A tryptophan sits amid a helical, largely hydrophobic surface of our target, a putative transcriptional regulator from Herbiconiux. Our binder is a nanobody, numbered sequentially along its chain. All structures and binding effects here are computed, and none is measured.

Target: MGGLPVCDVEVVYSVLGIDPARPELLRTLLALGPTTVEAAARAAGLSDGAALQRDVDELVAAGLVHETADAGERLFTADATAIEAMFHSLWRHIDRFGI

Starting binder: QVQLQESGGGLVQPGGSLRLSCAASGRIPSNALYSWFRQAPGKEREFVAVANLLLGFAFYADSVQGRFTVSRDDAKNTVYLQMNSLKPEDTAVYYCAIVQLLPGPGFEIYWGQGTQVTVSS

Predicted structure:
């Protein structure tokens, strides 16, 4: 995949392989576009609280979600290109084992 | 444990189409990967397609890109491989597989039994 960022497999597993809330949150953010954590939680059927905020913060740190501000509100947007690169990196890791 | 059953294989003329089905039983994690492989006589098993259907991303082998499509019917817990513009070179046993991520990084693969696709004049 020329031009796509390469994601470390350990980052991929921290996002996808530990807690089902993170993939569900990413799907929800991809669908909604820029939104607050509260709106994303409602749409995803997730509890809004400190654990969800930590998930969002880690997705931002991983480069999969971007934070902006609008009229004092914190808005979060999933980066579809970065998420595609994450999926590609995961598949390359798996494919290395000759399946 | 997940059990997989493929169906939809058969004999088809070049240029024709087939849709393969992969019915899964048991619980599948939301971050699992659905994949298709194929093996022609005397050849190694080769990758055809892989998708994460929760996030909506998929990759295809170059030899099938633009002709094959992975999709899902959520109501039936079934994944499909739509194969169009079939060529004799597509003749193979087609396998469905689910890749489950494990802590670690690790993974486990659950294979179906395979379904024969034959493309012949």

Each trial alters the template, meaning the best design so far, and is judged against it.

Q: Binder A58, in CDR2, only grazes target F87. Which direction does predicted binding move with A58S?

A: Nowhere; it stays flat. Serine also just brushes F87, so its hydroxyl probably has little to offer. We keep alanine.

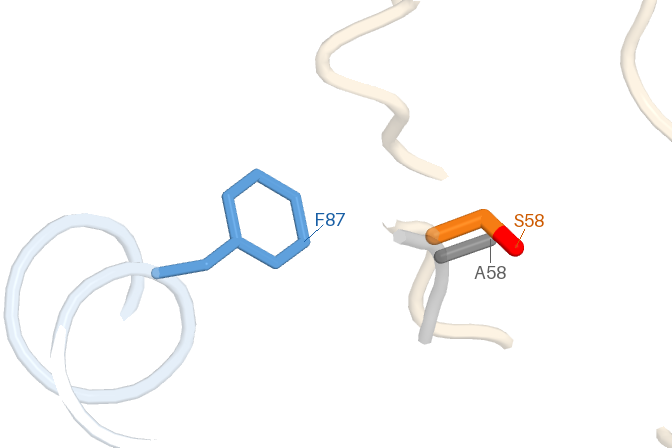
A58S beside target F87, with the old side chain gray, the new one orange and target residues blue. Here and below, any dashes link polar atoms that lie close in one sampled model; the description keeps to bonds found in a majority of the models.

Q: Binder N52, in CDR2, rests against target F87. Does N52L give better predicted affinity than the template has?

A: Yes, better affinity. Leucine keeps F87 and adds target L16, although binder L54 loses target R27. A nonpolar side chain likely suits these greasy neighbours better than an amide does. N52L enters the template.

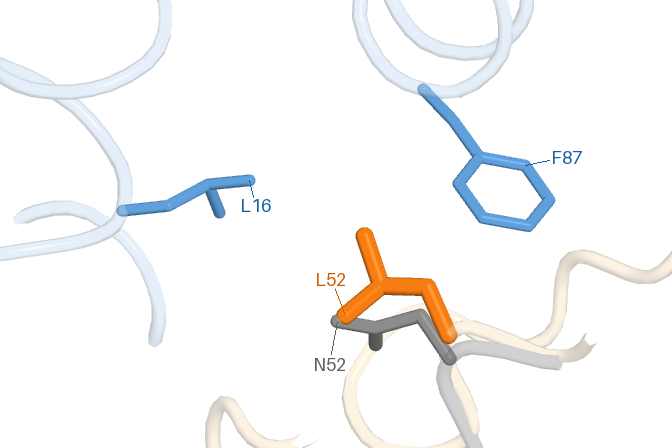
N52L with target L16 and F87.

Q: In CDR2, binder L55 touches target L26 and R27, while F59 touches target M1, F87, H88 and W91. Suppose L55R and F59W were present. Would the modelled binder become poorer?

A: Yes, far poorer. The pose shifts: W59 lies against target I83, E84 and F87, and binder N31 loses its hydrogen bond to the target L16 backbone. Like charges meet, binder R55 near target R27 and binder D62 near target E84. Repulsion and added bulk may both contribute, and we keep neither substitution.

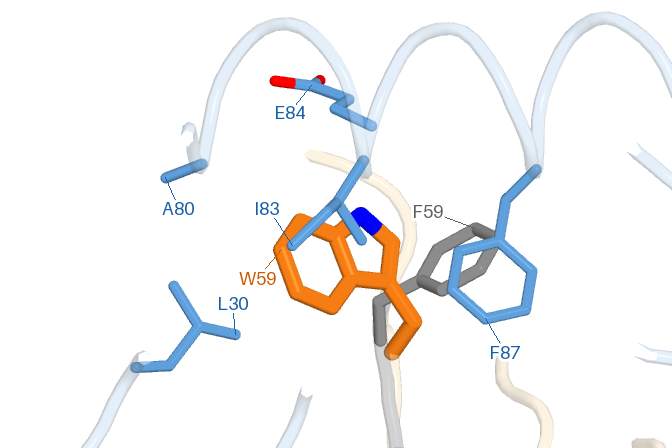
F59W with target I83, E84 and F87, the old binder overlaid on the new pose.

Q: Binder F59 retains its neighbours, and P105, in CDR3, touches target V9 and Y13. Does F59H with P105T favour or disfavour predicted binding?

A: The pair favours it. H59 keeps only target F87 and H88, while T105 adds target E10 and makes backbone hydrogen bonds to target Y13 and H93. Replacing proline frees a backbone amide, which may help, but we cannot divide the credit. Both enter the template.

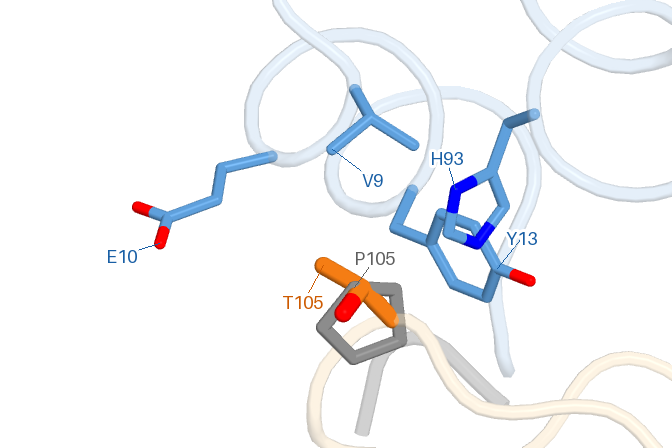
P105T with target V9, E10, Y13 and H93.

Q: In CDR3, binder P103 touches target I18, and F107 lies against target I94 and F97. Where does computed binding go with P103L and F107V?

A: Downward. L103 still meets I18, but V107 reaches only F97, while binder L33 picks up I94. Valine may fill this hydrophobic space too sparsely, though losing proline's rigidity could also matter. The template stands.

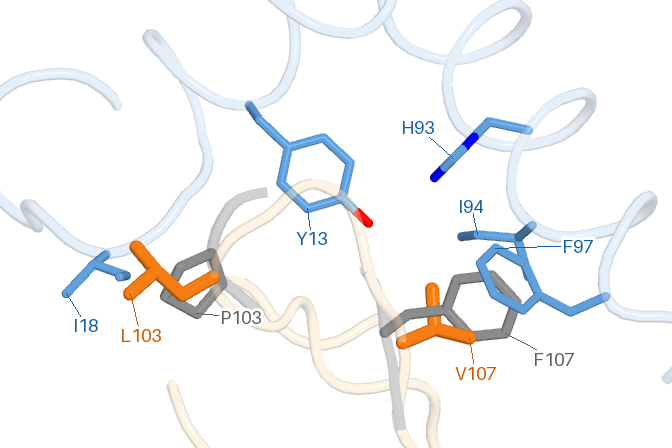
F107V and P103L with target I18, I94 and F97.

Q: Binder F57, in CDR2, covers target I83, E84 and F87. Is F57A expected to improve on the template's affinity?

A: No, affinity is about equal. Alanine keeps only F87, binder L55 takes over I83, and binder F37 loses target W91. The ring seems dispensable, perhaps because a neighbour compensates. F57 stays for now.

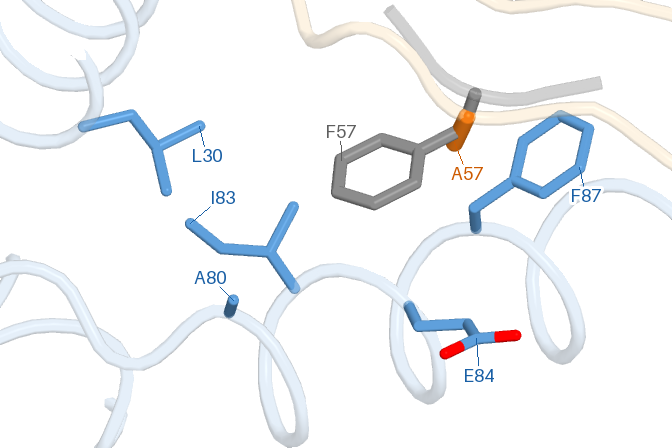
F57A with target I83, E84 and F87.

Q: Binder T105 touches target V9, E10 and Y13, with backbone hydrogen bonds to Y13 and H93. With T105H, would predicted binding suffer?

A: No, it is about as good as before. Histidine preserves all these contacts, and binder R45 gains a hydrogen bond to the target I99 backbone. The main chain may matter more than the side chain at 105. We retain threonine.

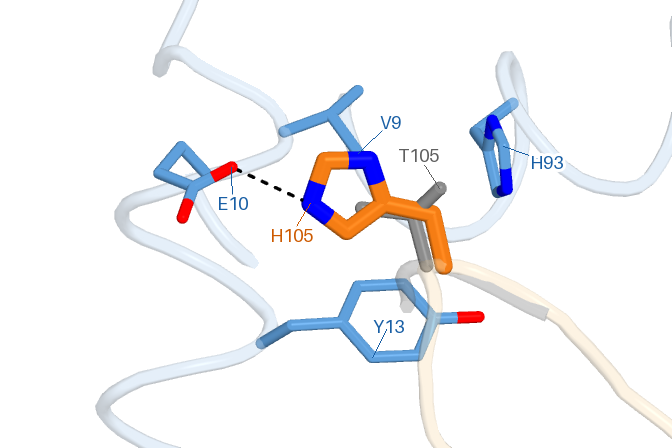
T105H with target V9, E10, Y13 and H93.

Q: Binder F57 meets target I83, E84 and F87, and P103 meets target I18. Do F57R and P103I together help or hinder modelled binding?

A: They hinder it greatly. R57 forms a salt bridge with E84 and keeps F87, while I103 finds no lasting contact. A charge beside hydrophobic residues may be costly, or CDR3 may need its proline. The salt bridge does not rescue the pair, and both are dropped.

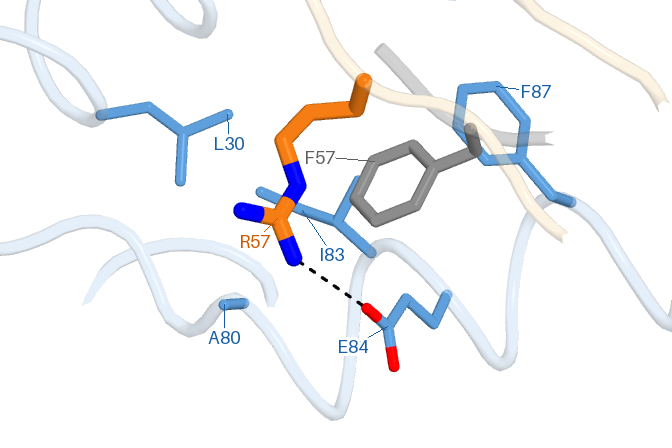
F57R with target I83, E84 and F87.

Q: Binder F107 sits against target I94 and F97. Which way does F107L alone send predicted binding?

A: Steeply downward. Leucine touches both residues still, and target W91 trades binder F37 for H59. The contacts hardly explain so large a fall; leucine may simply fit less well than the flat ring. F107 remains.

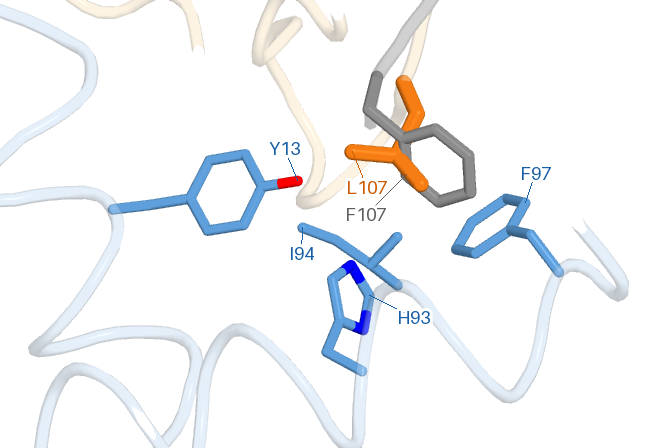
F107L with target I94 and F97.

Q: Binder F57 again offers its ring to target I83, E84 and F87. Does F57L bring better computed affinity?

A: No, about the same. Leucine keeps I83 and F87 and gives up E84, again suggesting that aromaticity is unnecessary here. The template is unchanged.

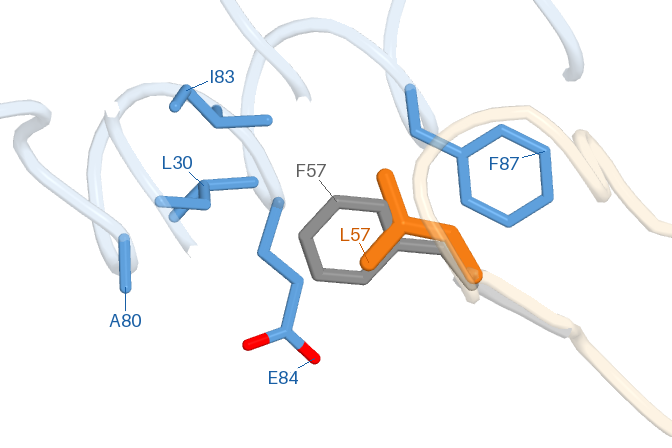
F57L with target I83, E84 and F87.

Q: Binder L54, in CDR2, now touches target P23 and R27, and F107 touches target I94 and F97. Suppose we make L54F and F107M. Would we predict a poorer binder?

A: Yes, a much poorer one. F54 adds target E24 and M107 keeps both partners, while binder F37 loses target W91. Flexible methionine may replace a ring badly, or 54 may dislike bulk; the contacts cannot settle it. Neither is kept.

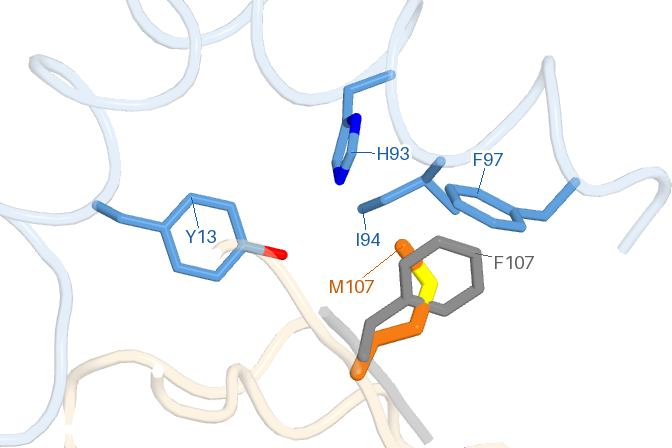
F107M with target I94 and F97.

Q: Binder A58 makes only glancing contact with target F87. Does A58Y favour or disfavour binding in the model?

A: It does neither. Even tyrosine merely skims target F87 and H88, so this position probably lies outside the working interface. Alanine stays.

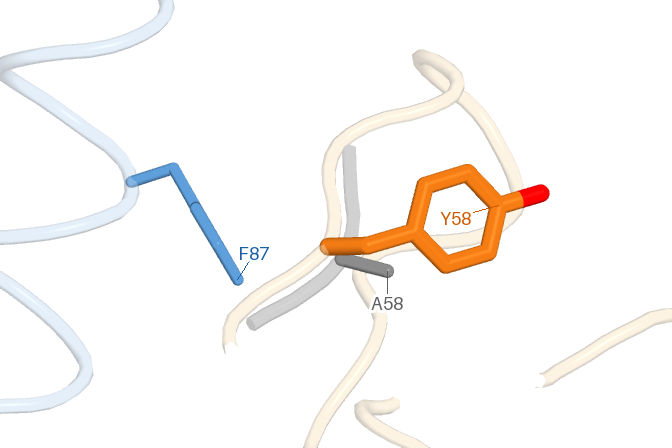
A58Y beside target F87.

Q: Binder I109, in CDR3, leans on I99, the target's last residue. How does predicted binding move with I109R?

A: Downward. Arginine keeps that contact and hydrogen-bonds to the I99 backbone, while binder F37 loses target W91. The new bond may not repay placing a charge among hydrophobic side chains. We keep isoleucine.

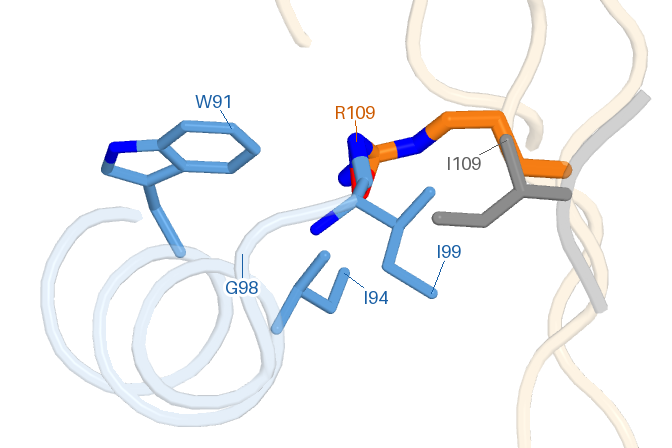
I109R with target W91, I94 and I99.

Q: Binder F57 still spans target I83, E84 and F87. Does F57V raise predicted affinity above the template's?

A: Yes, it does. Valine holds E84 and F87, and binder L55 gains I83. Binder F37 loses target W91, so that loss alone need not be harmful. Alanine caused the same rearrangements without a gain, so perhaps valine's compact, branched shape fits more snugly than alanine or leucine. F57V enters the template.

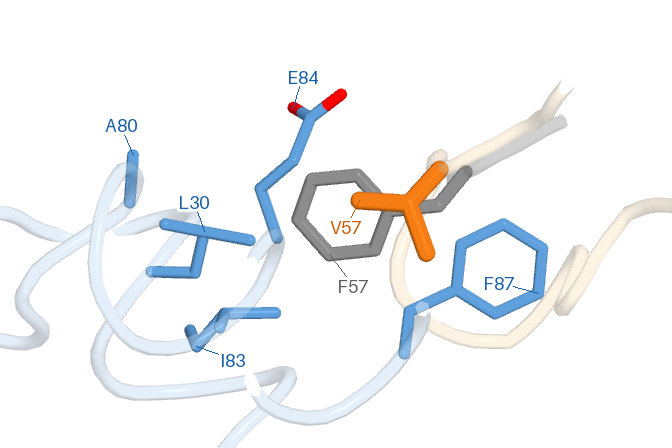
F57V with target I83, E84 and F87.

Q: Binder F107 nestles against target I94 and F97. If F107I were present, would the modelled binder be poorer?

A: No, about as good as before. Isoleucine keeps both partners, and binder L33 gains I94. Leucine touched the same pair and fared far worse on the previous template, so precise shape may matter in ways these contacts do not reveal. Phenylalanine stays.

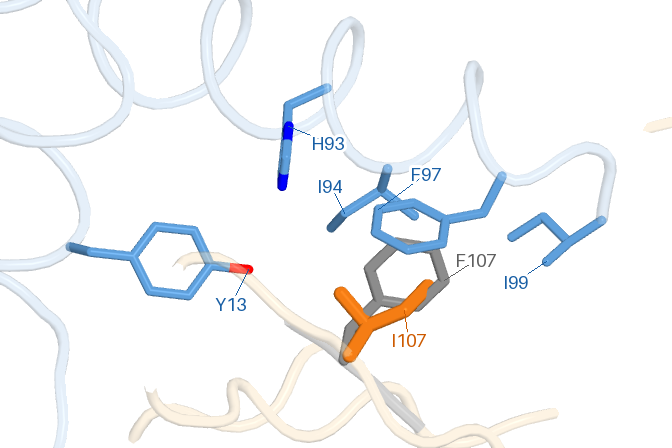
F107I with target I94 and F97.

Q: Binder L54 touches target P23 and R27, and V57 touches target E84 and F87. Do L54Y and V57W together favour or disfavour predicted binding?

A: They strongly disfavour it. Y54 trades R27 for a hydrogen bond to target E24, and W57 adds target H88, but binder L55 loses target I83 and H59 loses F87. Two large rings may crowd their CDR2 neighbours, though neither can be blamed alone. Both are dropped.

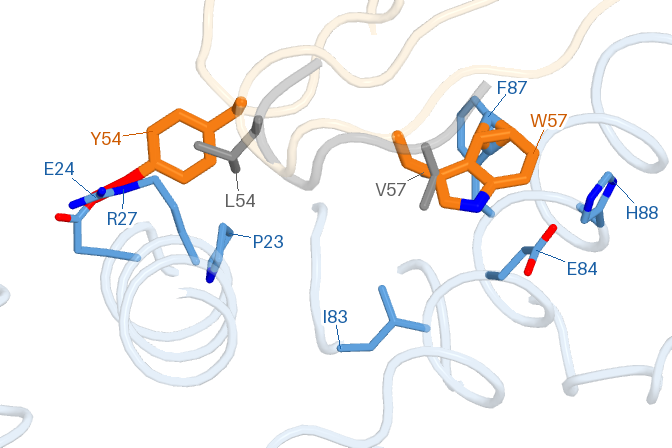
L54Y and V57W with target P23, E24, R27, E84, F87 and H88.

The best design carries N52L, F57V, F59H and P105T. It is predicted to bind far better than the start, through a confidently modelled interface.

Final binder: QVQLQESGGGLVQPGGSLRLSCAASGRIPSNALYSWFRQAPGKEREFVAVALLLLGVAHYADSVQGRFTVSRDDAKNTVYLQMNSLKPEDTAVYYCAIVQLLPGTGFEIYWGQGTQVTVSS

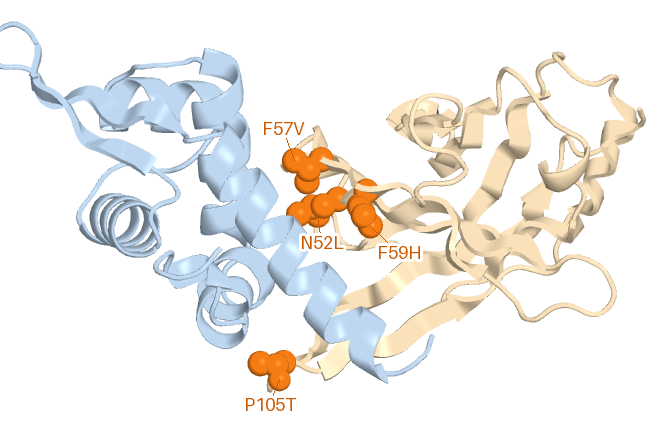
The final complex, with the target pale blue, the binder pale orange and the substituted side chains as orange spheres.

For this target, the predictions favour closely fitted hydrophobic side chains. In CDR2, that means leucine at 52 against target L16 and F87, and valine at 57 against target E84 and F87, with L54 and L55 retained around target R27. Histidine at 59 is favoured as a pair with threonine at 105, whose backbone bonds to target Y13 and H93; histidine serves there too. Binder 107 wants phenylalanine or isoleucine against target I94 and F97, and 109 prefers isoleucine against target I99. Position 58 appears indifferent. Binder F47 and V50 on target W91, and L101 on target Y13, L16 and L90, also carry the modelled interface but were never varied.

The predictions discourage leucine at 107 and arginine at 109. On the weaker evidence of paired substitutions, they also warn against arginine at 55 or 57, larger rings at 54, 57 or 59, valine or methionine at 107, and replacing P103. An added hydrogen bond or salt bridge does not by itself promise better predicted binding.